# Nanobody design against a carrier domain-containing protein

The target was a carrier domain-containing protein from Gammaproteobacteria, possibly a single domain of it.

Target sequence: MTQLNAILVANKIKEIISERLDLDIPISGINETAGLASEVGVDSIGFIELKFQCEEEFKIQIDEEEFVPEHFFSVHTLSSFIIEKSGALQQ

Starting nanobody: QVQLVESGGGLVQAGGSLRLSCAASGSDLSKDVVGWYRQAPGKQRELVAAIFSKIPNLYADSVKGRFTLSRDNAKNTVYLQMNSLKPEDTAVYYCNVGFLEQYWGQGTQVTVSS

Computed backbone of the complex, before any changes:
């Protein structure tokens, strides 16, 4: 598995949110530090879909105990989690 | 049932300080991401600061160096210390927790006079 770049991961997450969650929000409208629930408007169904899309896109498994608000607060926190998870799997 | 109560708002002169509190029942704030948001009249609600359990706190650029988050786990309460207040900080301040379901407090008014 290729080493993930933080910029690339964050941009892919924005793409997923913009194009795959049926939110009708452009990528340019998603601030990396904005609260995904509280500001961007991702709902419970959207978070479940976001989890699955990230698992598929980044070839990781997000365990039940990892599906938590601290990881999914923003694009920034989610990308950091994915990078850490993906790096652990490659080692 | 999760309930959040903000307090500590009021009227203060520019350059002054206030400390906001967010007290919770029905949720353990030490395990949640707690956000402080504000909304001025005619503007959208914006993130001011967020406190995390394991990573550094997040602050909006407009408040960095002036606002500080802290937590008192024994009281299940999060505090927002606001120093060097400016008229543009005038807003209703809300605390927020949640993930799949969002919980908001009633808000506390902060008014900074010039």
């Amino acid at each position: 598995m290729t080493q993930l770049n933080a910029i690339l991961v964050a941009n892919k997450i924005k793409e997923i949110i913009s194009e795959r969650l049926d939110l009708d929000i452009p990528i340019s409208g998603i601030n990396e530090t904005a609260g995904l629930a509280s500001e961007v408007g991702v709902d419970s169904i959207g978070f479940i879909e976001l989890k699955f899309q990230c698992e598929e896109e980044f070839k990781i498994q997000i365990d039940e105990e990892e599906f938590v608000p601290e990881h999914f607060f923003s694009v920034h926190t989610l990308s950091s989690f994915i990078i850490e998870k993906s790096g652990a799997l490659q080692q | 049932q999760v309930q959040l109560v903000e307090s500590g708002g009021g009227l203060v002169q520019a350059g002054g300080s206030l400390r906001l509190s967010c007290a919770a029942s029905g949720s353990d704030l030490s395990k949640d991401v707690v956000g402080w948001y504000r909304q001025a009249p005619g503007k959208q609600r914006e993130l001011v600061a967020a406190i995390f359990s394991k990573i550094p706190n997040l602050y909006a650029d407009s408040v960095k160096g002036r606002f500080t988050l802290s937590r008192d786990n024994a009281k299940n309460t999060v505090y927002l210390q606001m120093n060097s207040l400016k008229p543009e900080d005038t807003a209703v301040y809300y605390c927020n927790v949640g993930f799949l379901e969002q919980y908001w407090g009633q808000g506390t008014q902060v008014t900074v006079s010039s």

The target's site combined a hydrophobic patch (Phe47, Phe67, Val68, Pro69, Phe72, Phe73) with acidic Glu70 and a loop spanning Ala37 to Glu39. Numbering is sequential along each chain rather than by an antibody scheme, and residues belong to the binder unless marked as the target's. All structures and outcomes here were computed, not measured, and real binding may differ.

1. Owing to Phe52Tyr + Phe99Met, the complex was predicted to weaken greatly. Phe52 in CDR2 had rested against target Glu70, Phe73 and Thr77, and Phe99 in CDR3 against the hydrophobic patch. The edits added a hydroxyl and removed a ring, but no reliable binding position emerged to show which mattered.

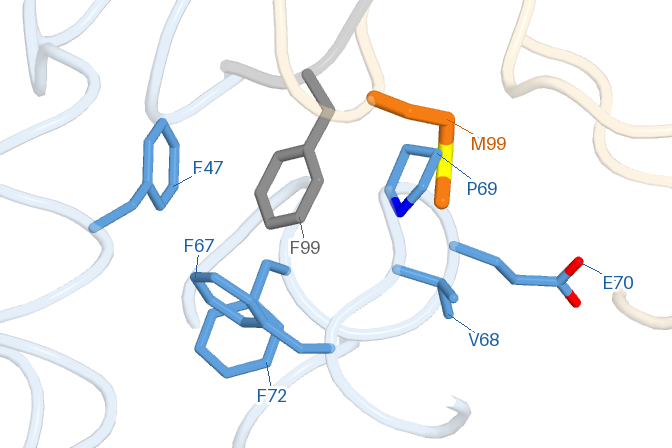
Phe99Met laid onto the earlier pose, with the old side chain gray, the new one orange and target residues, including Phe47, Phe67 and Phe72, blue. Here and below, any dashes link polar atoms that lie close in one sampled model; a bond that most other predictions lack is treated as absent in the text.

2. Against the best design so far, still the starting nanobody, the Gly98Asn + Leu100Val variant lost heavily on predicted affinity. In CDR3, Gly98 had grazed target Pro69, while Leu100 had met target Ser44, Phe47 and Phe67. The variant could not be placed confidently; lost glycine flexibility or valine's shorter reach may have been responsible.

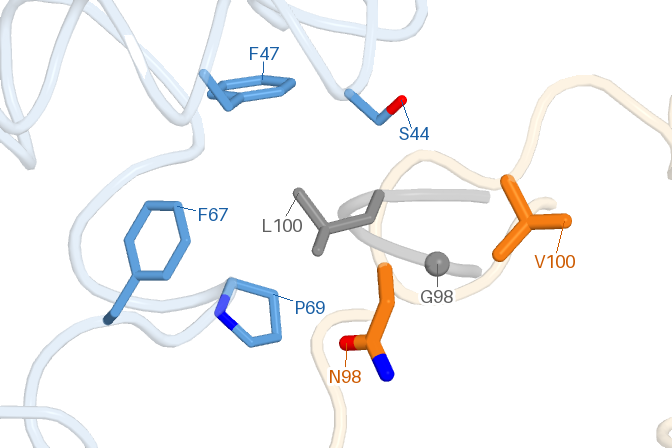
Gly98Asn + Leu100Val laid onto the earlier pose, beside target Ser44, Phe47, Phe67 and Pro69.

3. After Phe99Met + Leu100Phe, predicted binding improved, and both edits were carried forward. Both side chains kept their predecessors' partners, and Gln102 gained contact with target Ser38. A ring at position 100 may have suited target Phe47 and Phe67, although its effect was not separated from methionine's.

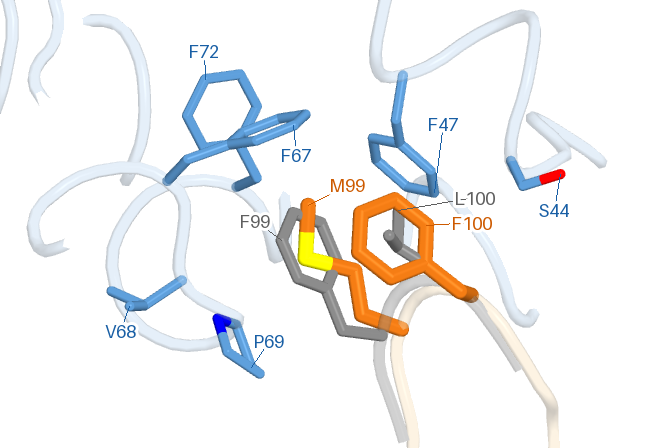
Phe99Met + Leu100Phe with target Ser44, Phe47, Phe67 and Phe72.

4. Owing to Asp32Arg + Leu58Gln, the modelled complex weakened sharply. Asp32 in CDR1 had only brushed target Pro69, and Leu58 in CDR2 had leaned on target Thr33. Without a dependable structure, the charge reversal and the loss of a hydrophobic side chain both remained possible causes.

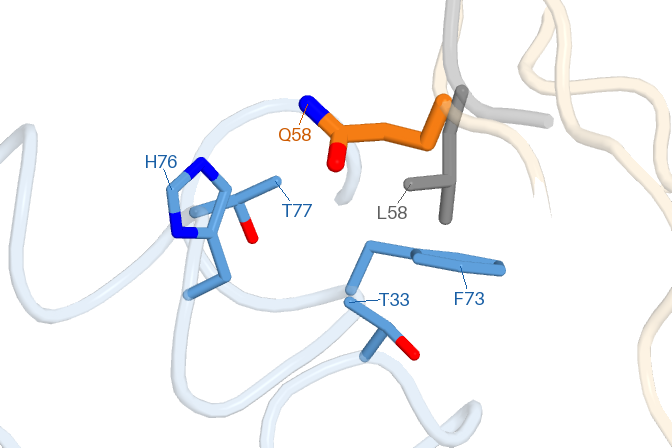
Leu58Gln with target Thr33, Phe73, His76 and Thr77.

5. Against the best design so far, the Asp32Asn + Met99Phe variant fell far behind on predicted affinity. It removed a charge near target Pro69 and restored the original ring at the hydrophobic patch. Its placement was uncertain, and the earlier contacts did not explain so large a loss.

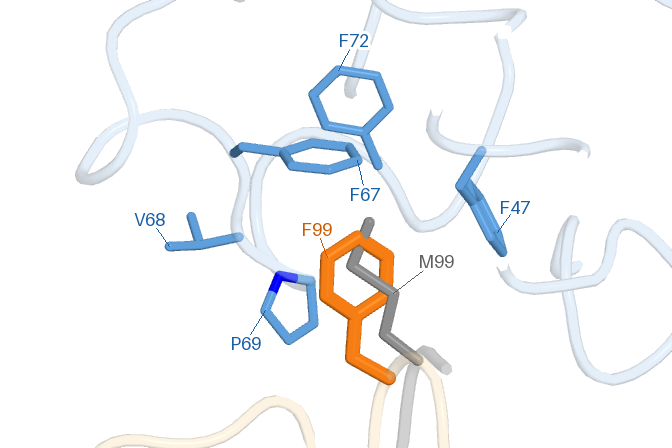
Met99Phe with target Phe47, Phe67, Val68, Pro69 and Phe72.

6. After Phe52Gly + Phe100Ile, predicted binding deteriorated severely. One ring had lain against target Glu70, Phe73 and Thr77, the other against target Ser44, Phe47 and Phe67. No convincing arrangement remained, plausibly because glycine and isoleucine could not replace those broad aromatic surfaces.

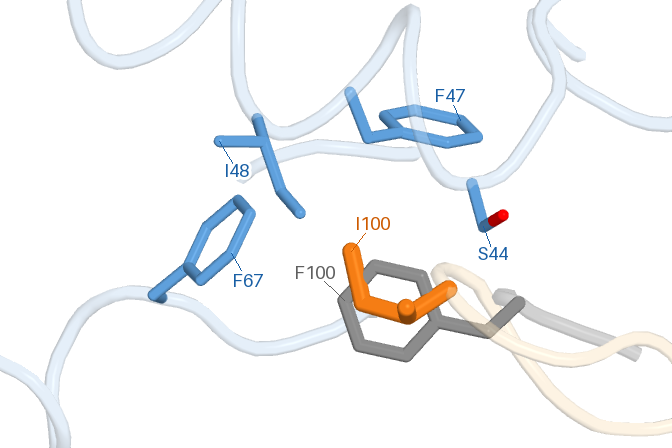
Phe100Ile with target Ser44, Phe47, Ile48 and Phe67.

7. Owing to Val33Ile + Phe100Tyr, the complex was expected to weaken greatly. Val33 in CDR1 had sat against target Pro69, Glu70 and Phe73, and Phe100 against the hydrophobic patch. Extra bulk or a poorly accommodated hydroxyl may have interfered, but the new contacts could not be established.

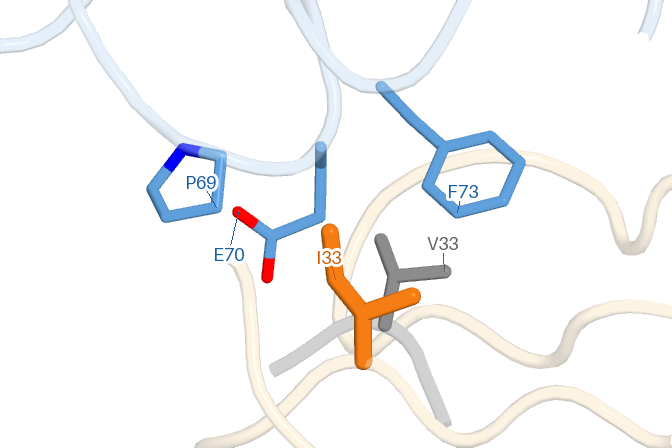
Val33Ile with target Pro69, Glu70 and Phe73.

8. Against the best design so far, the Ser53Pro + Asn96His variant won on predicted affinity, and both edits were kept. In CDR2, proline traded serine's hydrogen bonds to target Glu70 for packing, perhaps stiffening the loop. In CDR3, the larger His96 settled against target Ser38, which asparagine had only skimmed. Gln102 left that serine and hydrogen-bonded to the backbone of target Ala37, while Ala50 eased away from target Phe73.

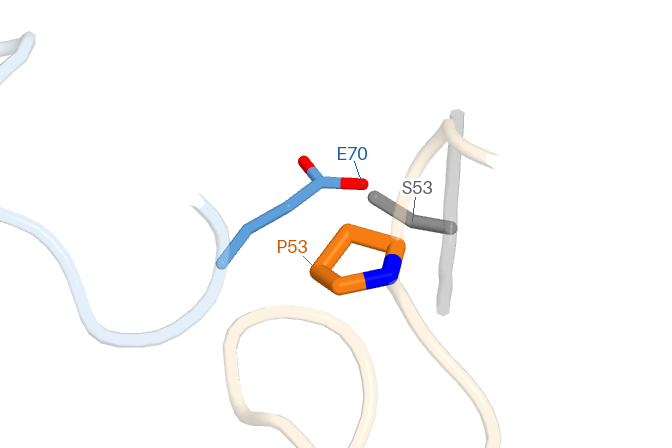
Ser53Pro with target Glu70.

9. After Lys54Arg + Met99Phe, predicted binding deteriorated. Arg54 in CDR2 kept the backbone hydrogen bond to target Glu70 and added a salt bridge to it. Phe99 retained methionine's partners, and Phe100 reached target Ile48. These added contacts left the decline unexplained.

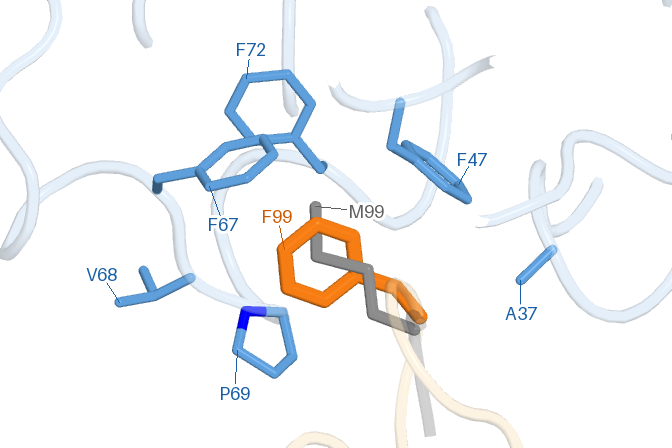
Met99Phe with target Ala37, Phe47, Phe67 and Phe72.

10. Owing to Asp32Ser + Leu58Phe, the computed complex weakened greatly. Phe58 pressed on target Thr33, which leucine by then touched only lightly. However, Ser32 lost aspartate's faint contact with target Pro69, and Met99 parted from target Val68. Such small shifts did not clearly account for the drop.

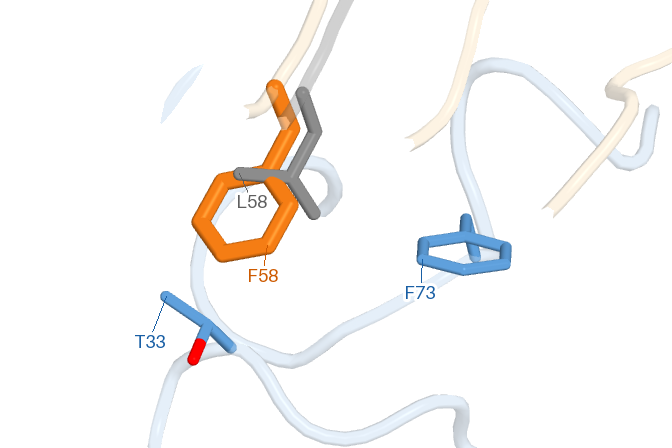
Leu58Phe with target Thr33 and Phe73.

11. Against the best design so far, the Pro53Tyr + His96Thr variant lost badly on predicted affinity. Pro53 had rested on target Glu70 and His96 on target Ser38. No trustworthy pose was found; tyrosine may have been too bulky, or threonine too short.

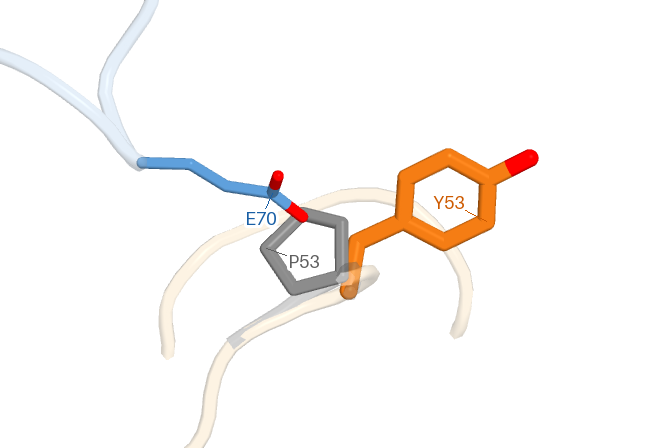
Pro53Tyr with target Glu70.

12. After Lys54Arg + Phe100Tyr, modelled binding deteriorated. Arg54 added packing and a salt bridge with target Glu70, while Tyr100 met target Ser44 and Phe67 as phenylalanine had. The cost of stripping water from either polar group may have outweighed the gains.

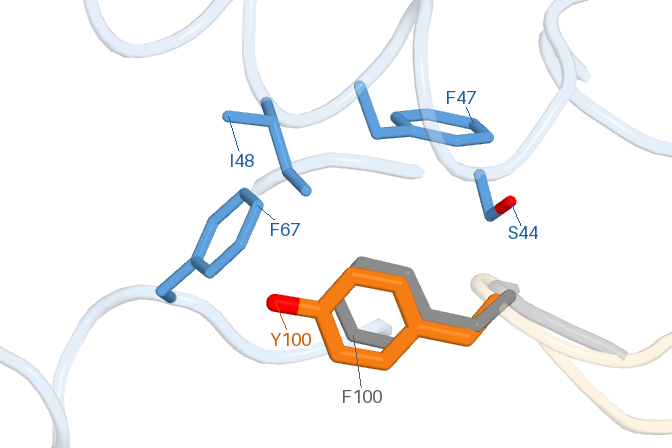
Phe100Tyr with target Ser44, Phe47, Ile48 and Phe67.

13. Owing to Ala50Phe + Lys54Ile, the complex was predicted to weaken severely. In CDR2, Ala50 had grazed target Phe73, and Lys54 had made a backbone hydrogen bond to target Glu70. The binder's position became uncertain, possibly through crowding by the ring or loss of positive charge near the glutamate.

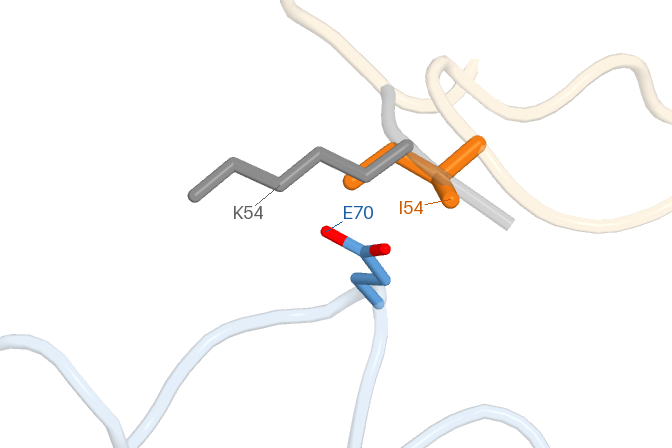
Lys54Ile with target Glu70.

14. Against the best design so far, the Lys31Arg + Leu58Val variant lost on predicted affinity. Neither lysine nor arginine at CDR1 position 31 engaged the target steadily. The shorter Val58 gave up leucine's light contacts with target Thr33 and Phe73, which may have been useful.

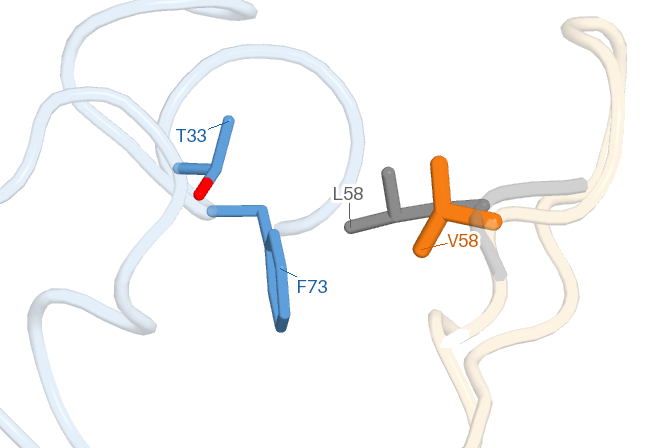
Leu58Val with target Thr33 and Phe73.

15. After Lys31Pro + Met99Val, predicted binding improved, and both edits were retained. Pro31 just reached target Pro69. Val99 gave up target Phe67 and Val68 and gained target Phe73, with which framework Leu47 lost contact. Phe100 left target Ser44 and spread onto target Val68, Pro69 and Phe72, suggesting that compact valine made room for the ring, though proline may also have contributed.

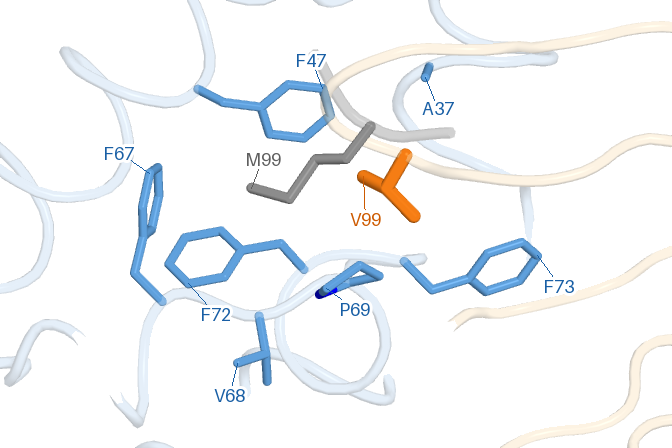
Met99Val with target Phe47, Pro69, Phe72 and Phe73.

16. Owing to Ile55Lys + Val99Leu, the modelled complex weakened sharply. Lys55 in CDR2 preserved isoleucine's packing and backbone hydrogen bond with target Glu70, but Leu99 lost target Phe73. Phe100 retreated from target Val68 and Pro69 to target Ser44, and Asp32 no longer rested on target Pro69. Leucine may have displaced the ring, although the added charge could also have hurt.

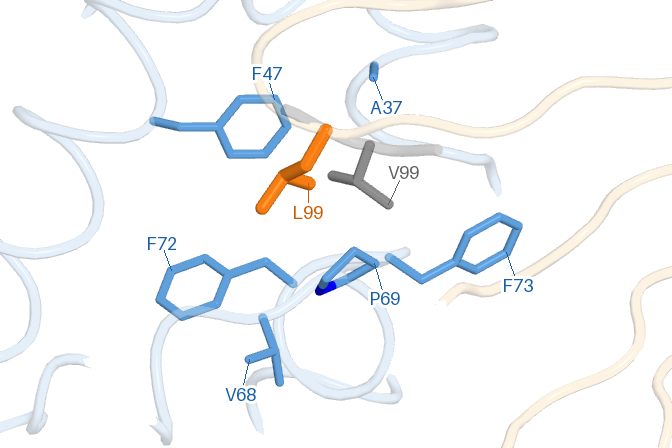
Val99Leu with target Phe47, Val68, Pro69, Phe72 and Phe73.

The best design overall was variant 15, which differed from the start by Lys31Pro + Ser53Pro + Asn96His + Phe99Val + Leu100Phe. It was predicted to bind far better, with a confidently modelled interface.

Final nanobody: QVQLVESGGGLVQAGGSLRLSCAASGSDLSPDVVGWYRQAPGKQRELVAAIFPKIPNLYADSVKGRFTLSRDNAKNTVYLQMNSLKPEDTAVYYCHVGVFEQYWGQGTQVTVSS

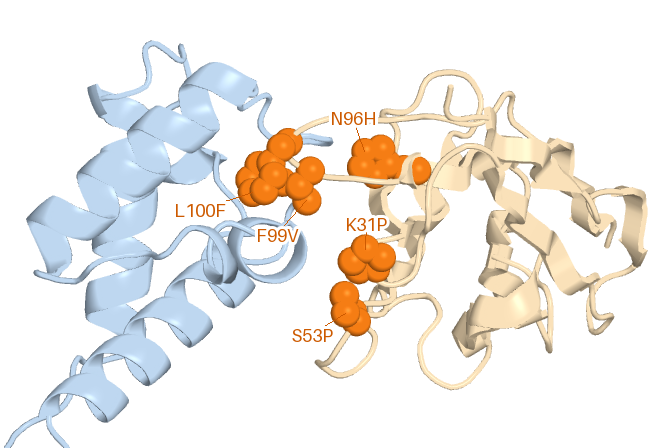
The whole final complex, with the target pale blue, the binder pale orange and side chains that differ from the start as orange spheres.

The predictions favored covering the target's hydrophobic patch with compact Val99 beside aromatic Phe100, supported by Val33 and Phe52 around target Phe73. At target Glu70, they favored packing by Pro53 and backbone hydrogen bonds from Lys54 and Ile55. The target's loop around Ser38 was held by aromatic and hydrogen-bonding side chains: His96, Gln102 and framework Tyr37 and Trp104.

The predictions disfavored variants that replaced Phe52, Asp32, Lys54 or Leu58, enlarged Val33, Ala50 or Val99, or put valine, isoleucine or tyrosine at position 100. Because edits came in pairs, these preferences were tentative for any single position. Overall, the predictions favored closely fitted hydrophobic side chains over an added salt bridge to target Glu70.